# Reading a binder interface on an S24 family peptidase

## The surface and the starting design

The binder covers a broad, mostly nonpolar face of its target, an S24 family peptidase from Prevotellaceae. The exposed edge of a β-strand runs through this face, with greasy side chains on either side of it and charged residues scattered around the rim. The structures are computed models, and the effects on binding, however plausible, are predictions, not measurements.

The target sequence: MQFNIDAKWLLTGEGAMIQETDNNNAPTSNRSVEIARQVPHGSSEGIPLIPLDAVAGFPAESGGGVRLEDCERYVIPEFENKGANFLIRVSGDSMVPLYYSGDLLACRKITDIRFFQWGTIYVLETSQGVIVKRVQESLDHADSILCVSENSSVHHPFLLPRDDIRSLSIIVGLVRLV

The starting binder, a 73-residue minibinder: GRIEIELNPDYDPDIPPFYYPADASIEEKIAAAIQRLRRLIDIYRNNPDVDREVARRRIRQVIDYIIMLLRRQ

Predicted starting complex, target first:
């Protein structure tokens, strides 16, 4: 239940559905539209799922954080064509009803963290962890951003200092088991 | 069960993010927002690949932002 991937593809196993080994050579010229498939660690194919509940956090230059070669990887052509470079799994209910726990969010990392489209949902790597929030400008606290949950009756807004933002990513789309 | 893929309805790779200077004055923010609005209108009119509904929503958001800033002067 870790992923919102077509369970038939995961279980019945054309080559794309098999955990990749050096011997996974089965060609798949799939005439049906390929939505998503998992590939093995170390593959050059696909985009990595970054585990956000791990103590390690996002990969870091200091050798802390999650190593990309150790991440599960997924080939999701529609999101790759739109620039997605990693996946995260939604945990908790702060973004309900837009995102539910278990959703995979396909993300594109922003290289210049000075750029915001106010009112947009971002994935923010902070000193306290990775969060998913709708970001608003705070005119009264220009050195901070206002982080707003979609489930706002339960999760109240808070200010986040701009200098606590380690990385900023936008959401290209999601994968959900229906 | 089945899986579904949903694109973010607020995302279009042909609509670049906009820089809003954090330490700018209200007047400077208005000027930047007007430049953003001109850019978005140009994209809406002239880029056949842009999602027109995303672009329209961004245009609306920038207009509302300008109005909010004007009220704070």

The binder begins with a short strand, continues through a long loop and ends in two helices. In the starting model, binder residues R2, E4 and E6 pair backbone to backbone with target residues V178, R176 and L174. Binder N8 continues the pairing at V172. The loop places Y11 by target K82 and R108, and Y20 by target W118. The helices cover target L139 and approach E137. Each variant below is compared with the incumbent, the best design so far.

## The binder's first strand and the tyrosine after it

The first variant makes one change in the strand, I5V. It is predicted to bind more tightly than the starting design, and it becomes the incumbent. I5 packs against target I35 and F79, while V5 packs against E34, F79 and V175. Both side chains are nonpolar, so the character of the contact is kept. The whole binder also shifts in the model, bringing I3 onto target Y74, so the gain may not come from V5's own contacts alone.

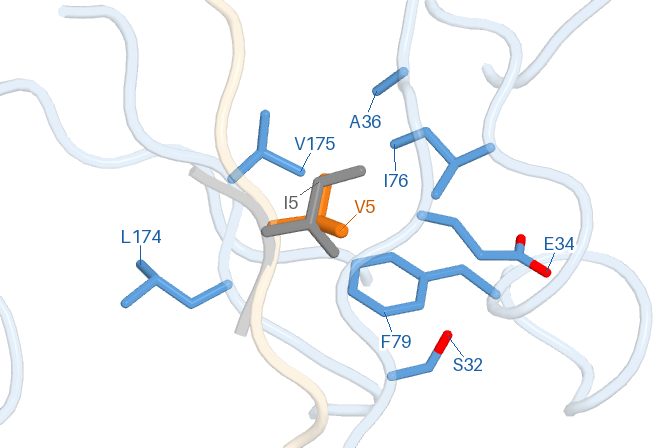
The I5V change, with the old side chain in gray, the new one in orange and target residues including E34, F79 and V175 in blue; the old binder is laid onto the new pose. Throughout, dashed lines are the polar contacts of just the one model drawn; only those that persist from model to model count as bonds in the text.

Two positions earlier, I3L swaps one nonpolar side chain for another of the same size. Predicted affinity is essentially unchanged, and the incumbent stays. I3 packs on target A36, R37, Y74 and L177; L3 keeps all of these except R37 and adds V175. A likely reason for the small effect is that both side chains offer similar greasy surface to a mostly nonpolar patch.

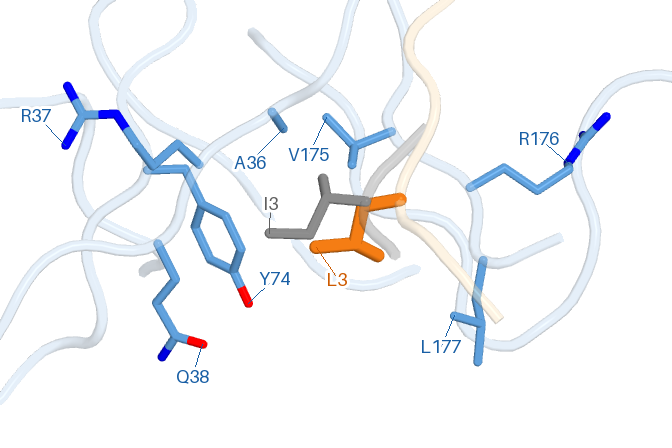
The I3L change beside target A36, Y74, V175 and L177.

The next variant, Y11V, alters the loop just after the strand. It is predicted to be severely damaging, so Y11 stays. In the incumbent, Y11's side chain hydrogen-bonds to the backbone of target K82 and packs on K82, I170 and V172. The model gives no reliable placement for V11, so its contacts cannot be read. Valine has neither a hydroxyl nor an aromatic ring, which probably explains much of the loss.

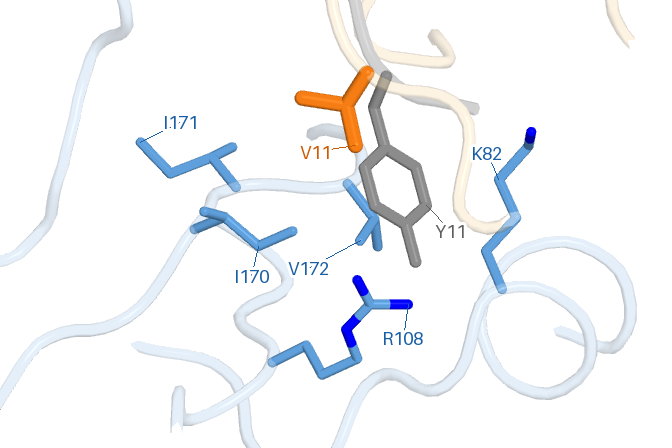
The Y11V change near target K82, R108, I170 and V172.

I3L returns alongside two other changes, E4V in the strand and R36N in the first helix. This variant ranks better in the predictions and becomes the incumbent. L3 packs on target V175 and L177. V4 keeps E4's backbone pairing with R176 and its packing on V178, while N36 loses R36's hydrogen bond to Q117. An uncharged valine plausibly suits V178 better than glutamate does. I3L alone did little, but the trial does not separate E4V, R36N and their combination.

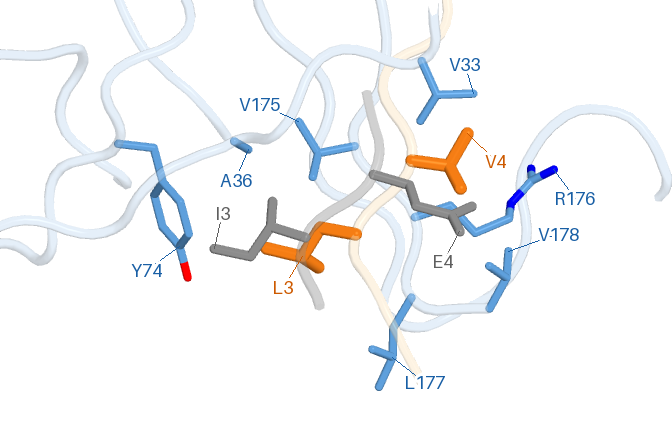
The I3L and E4V changes along target V175, R176, L177 and V178.

## The turn between the helices and the W118 side

D51P changes the loop joining the two helices, at a residue with no lasting contact to the target. Even so, the variant is expected to reduce affinity greatly, and D51 is kept. P51 touches nothing either, but Y44 loses its packing on target W9, and R45 its packing on M17. Proline stiffens the backbone, so it may disturb how the turn holds the helices; the direct contacts cannot confirm this.

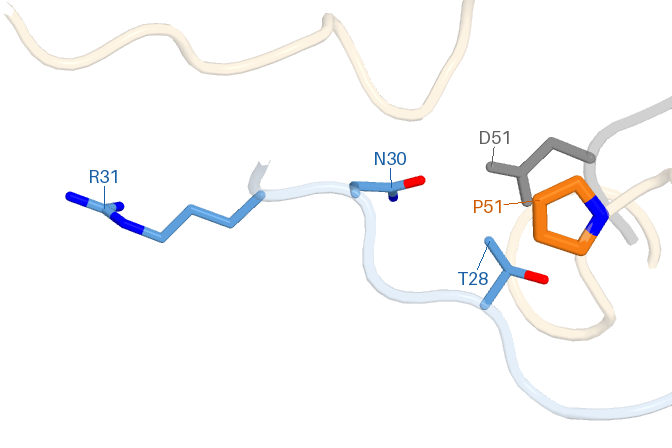
The D51P change, drawn with target T28, N30 and R31.

Another variant combines V4L in the strand, Y20G in the long loop and D51S in the turn. It is predicted to bind more weakly, and the incumbent stands. L4 keeps the backbone pairing with target R176 and the packing on V178, and S51, like D51, makes no steady contact. The visible loss is at position 20: Y20 hydrogen-bonds to and packs on target W118 and E137, whereas G20 only grazes R114, F115 and R162. Glycine's lack of a side chain is a reasonable suspect, though the three changes were not tested apart.

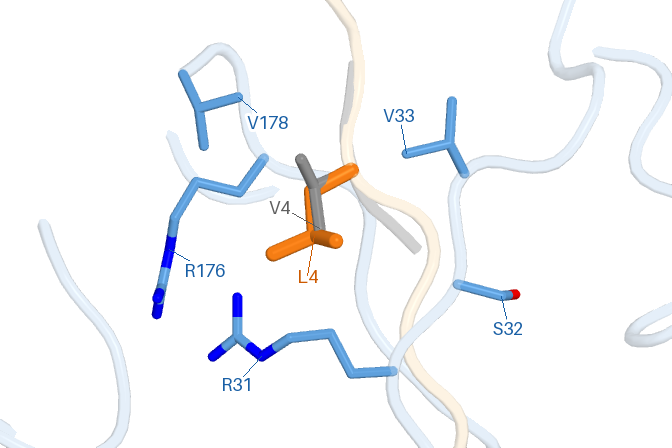
The V4L change near target V33, R176 and V178.

The next variant carries G1A at the start of the chain, N8K at the end of the strand, and K29E and Y44F in the first helix. It is predicted to be far worse than the incumbent, which is retained. Before the changes, G1 lies lightly against target L177 and V178. N8's side chain hydrogen-bonds to the backbone of I171, and its backbone pairs with V172. K29 forms a salt bridge with E137, and Y44 hydrogen-bonds to W9 and packs on W9 and M17. None of the four replacements is placed with confidence. K29E sets a negative charge near the negative E137, a likely source of repulsion, but the damage cannot be assigned to one change.

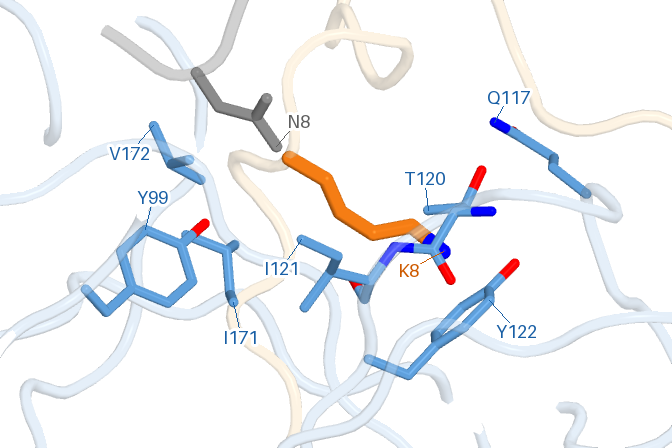
The N8K change near target Q117, I171 and V172, with the variant laid onto the earlier design's pose.

## The strand's F79 side and the first helix's far end

L7A trims a large nonpolar side chain at the end of the strand. It is predicted to be tolerated, with affinity about the same, and L7 remains in the incumbent. L7 packs on target E78, F79 and K82; A7 makes only light contact with E78, F79, V172 and G173. The leucine's extra greasy surface therefore seems to contribute little here.

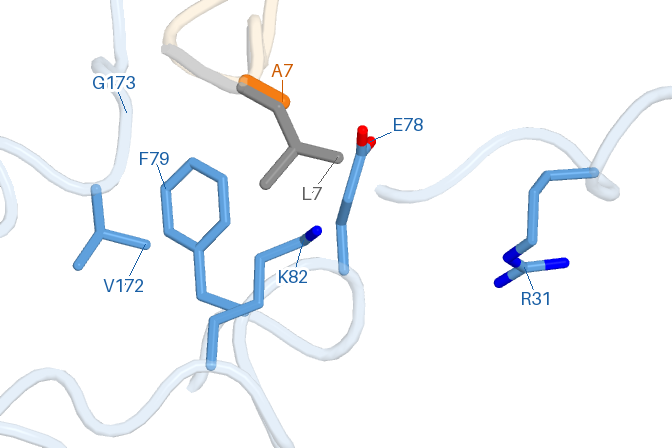
The L7A change near target E78, F79 and K82.

Y44K replaces an aromatic residue in the first helix with a charged one. The variant ranks level with the incumbent, which does not change. Y44's hydrogen bond to target W9 and its packing on W9 and M17 disappear, and K44 finds no steady partner. The pose shifts too: R38 and I41 leave F3, R45 leaves M17, and V5 gains I35. The contacts do not explain why so much can be lost at so little predicted cost.

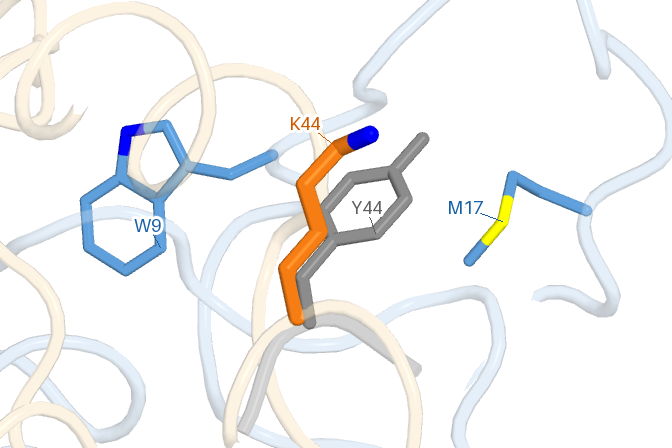
The Y44K change beside target W9 and M17.

One variant joins V4E in the strand, Y11V in the loop and R45Y in the first helix. Predicted affinity falls sharply, and the incumbent holds. E4 keeps the backbone pairing with target R176 and the packing on V178. V11 retains only I170, losing the bonds Y11 makes to K82's backbone and to R108. Y45 loses R45's packing on M17 and I18 and its salt bridge with E20. Since Y11V was severely damaging alone, it probably accounts for much of this result; the shares of the other two remain unknown.

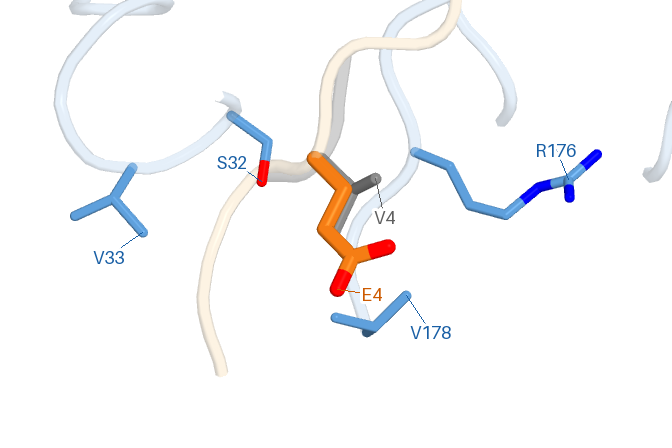
The V4E change near target V33, R176 and V178.

The following variant brings E6P in the strand together with I34V and I41L in the first helix. It is predicted to be strongly damaging and is not carried forward. E6 pairs backbone to backbone with target L174 and packs on it; P6 does neither. V34 loses I34's packing on M1, while L41 still packs on F3. Proline has no backbone N–H, which makes it a poor choice where a strand pairs through its backbone. That is the likeliest problem, though the helix changes are not ruled out.

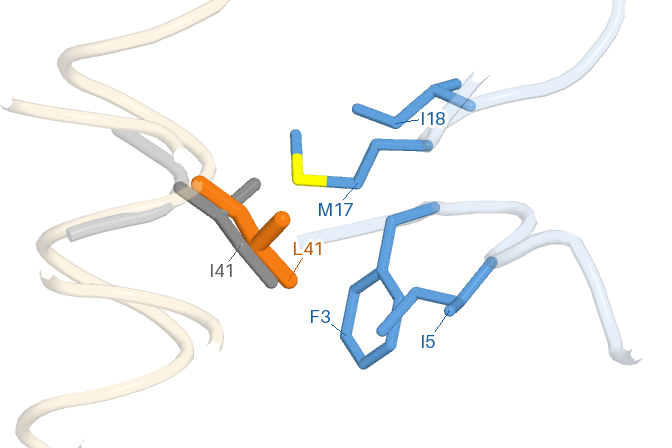
The I41L change near target F3, M17 and I18.

## The E20 corner and the strand's outer positions

R2V in the strand, Y20I in the loop and R45K in the first helix come together in the next variant. It ranks worse in the predictions, so the incumbent is unchanged. V2 preserves the backbone pairing with target V178. I20 merely brushes F115, giving up Y20's hydrogen bonds and packing at W118 and E137. K45 stays on M17 but loses I18 and the salt bridge with E20. Isoleucine's side chain cannot hydrogen-bond, so position 20 may be the weak point, but the trial does not isolate it.

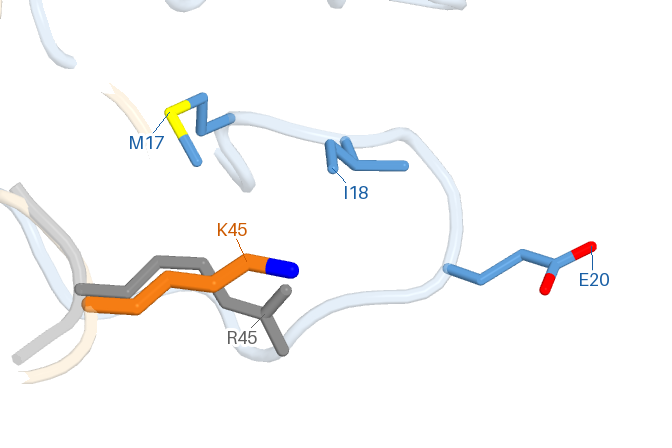
The R45K change near target M17, I18 and E20.

Another variant makes L3I and V4E in the strand and V54N in the second helix. It is expected to reduce affinity by a large margin, and the incumbent remains. I3 packs on target A36, Y74 and L177, a reasonable set of neighbors. E4 again keeps its pairing with R176 and its packing on V178, and position 54 has no steady target contact before or after. Nearby, V5 leaves I76, E6 stops packing on L174, and Y65 stops packing on E137. A charged side chain against nonpolar V178 is one plausible cost, but V54N could also matter.

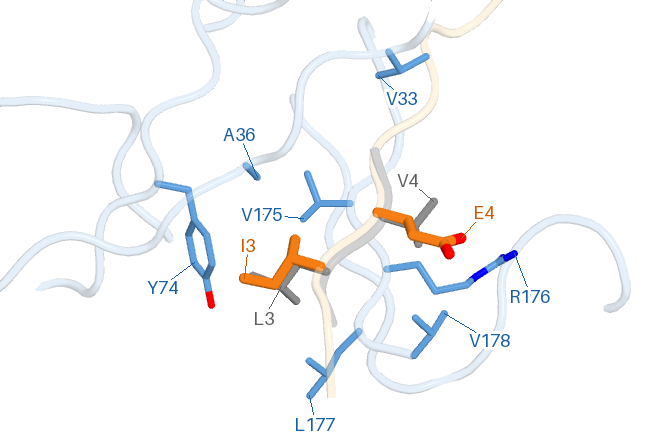
The L3I and V4E changes near target A36, Y74, R176, L177 and V178.

## The R162 rim and the L139 patch

A22H is a single change in the loop leading into the first helix. It is predicted to be advantageous and becomes the incumbent. A22 sits lightly against target A142 and R162; H22 packs firmly on R162. The larger, aromatic histidine probably gives R162 more surface to rest on, and because nothing else was altered, the predicted gain belongs to this change.

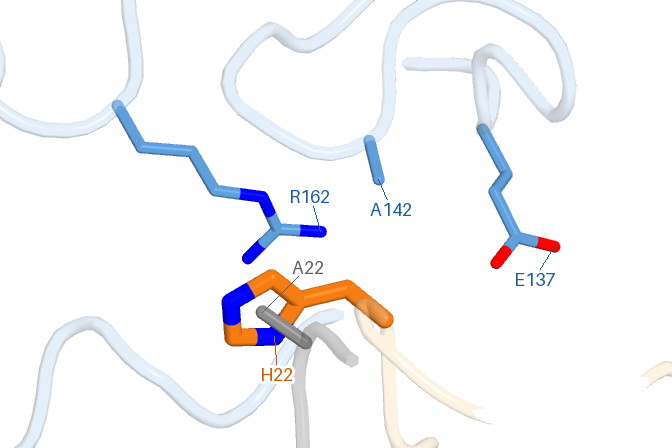
The A22H change near target E137, A142 and R162.

Next come L7P at the end of the strand, N47D in the turn between the helices and R72H near the end of the second helix. Together they are predicted to enhance affinity, and all three are carried forward. P7 keeps F79 but gives up E78 and K82. Neither N47 nor D47 has a steady target contact. H72 still packs on L139 but loses R72's salt bridge with D140. The listed contacts shrink, so they do not explain the improvement, and no one change can claim it.

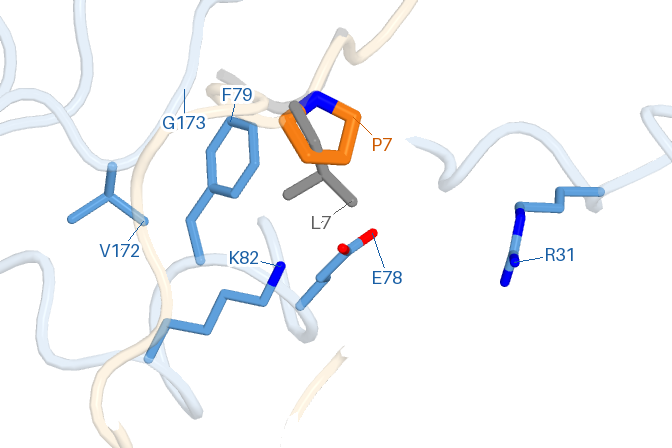
The L7P change near target E78, F79 and K82.

Four changes make up the next variant: E6I in the strand, D10E and Y19K in the loop, and M68F in the second helix. Predicted affinity increases again, and this variant becomes the incumbent. I6 keeps the backbone pairing and packing at target L174 and adds packing on R176. D10 only skims R134, while E10 forms a salt bridge with it. K19 still packs on F115, and F68 on L139. The longer acid's reach to a positive partner may help, but the gain belongs to the group.

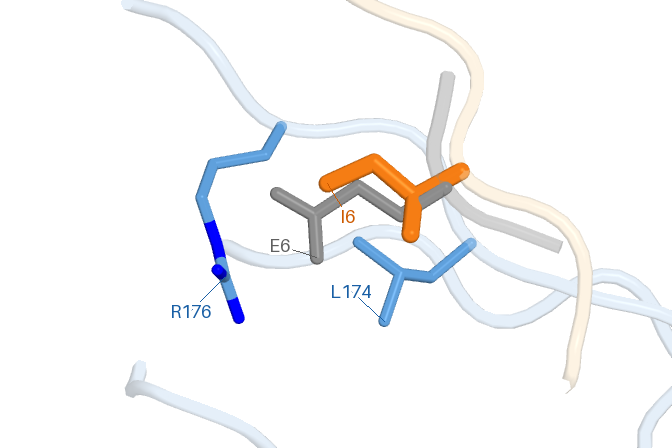
The E6I change near target L174 and R176.

## The best design

This incumbent is the best design overall, and it is predicted to bind far more tightly than the starting one.

The best design's sequence: GRLVVIPNPEYDPDIPPFKYPHDASIEEKIAAAIQNLRRLIDIYRNDPDVDREVARRRIRQVIDYIIFLLRHQ

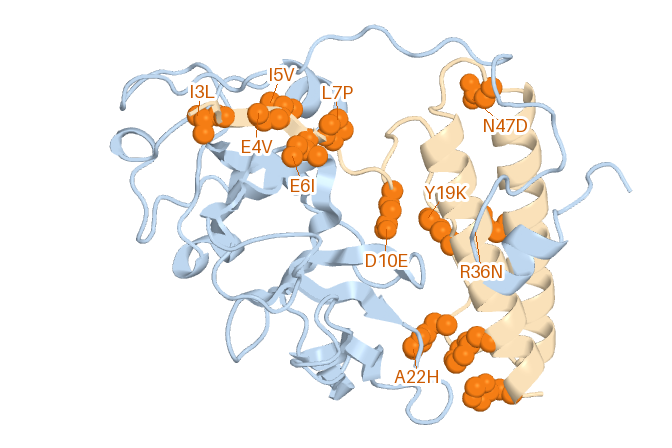
The whole complex, with the target in pale blue, the binder in pale orange and the side chains that differ from the starting design shown as orange spheres.

## What this target wants from a binder

The predictions favor a strand that pairs with target V172, L174, R176 and V178 through its backbone, with nonpolar side chains at binder positions 3 to 6. Leucine and isoleucine look interchangeable at 3, and valine is favored at 5. At 4, valine arrived in an improved group, while glutamate returned only in poor ones. Proline belongs in no position that needs the backbone pairing, such as 6, yet it is compatible with a good design at 7, where alanine was also tolerated.

The clearest single requirement is Y11, whose ring and hydroxyl serve K82, R108, I170 and V172. Y20 also looks worth keeping for W118 and E137, though its replacements were tested only in groups. Histidine at 22 suits R162, and an acid at 10 can meet R134. A positive charge at 29 matches E137, so an acid there is a poor bet.

On the helices, nonpolar or aromatic side chains at 68, 69 and 72 cover L139. Position 44 tolerates lysine, and a basic residue at 45 has usually rested on M17 or F3. In the turn, avoid proline at 51: a residue that never touches the target can still matter to the prediction.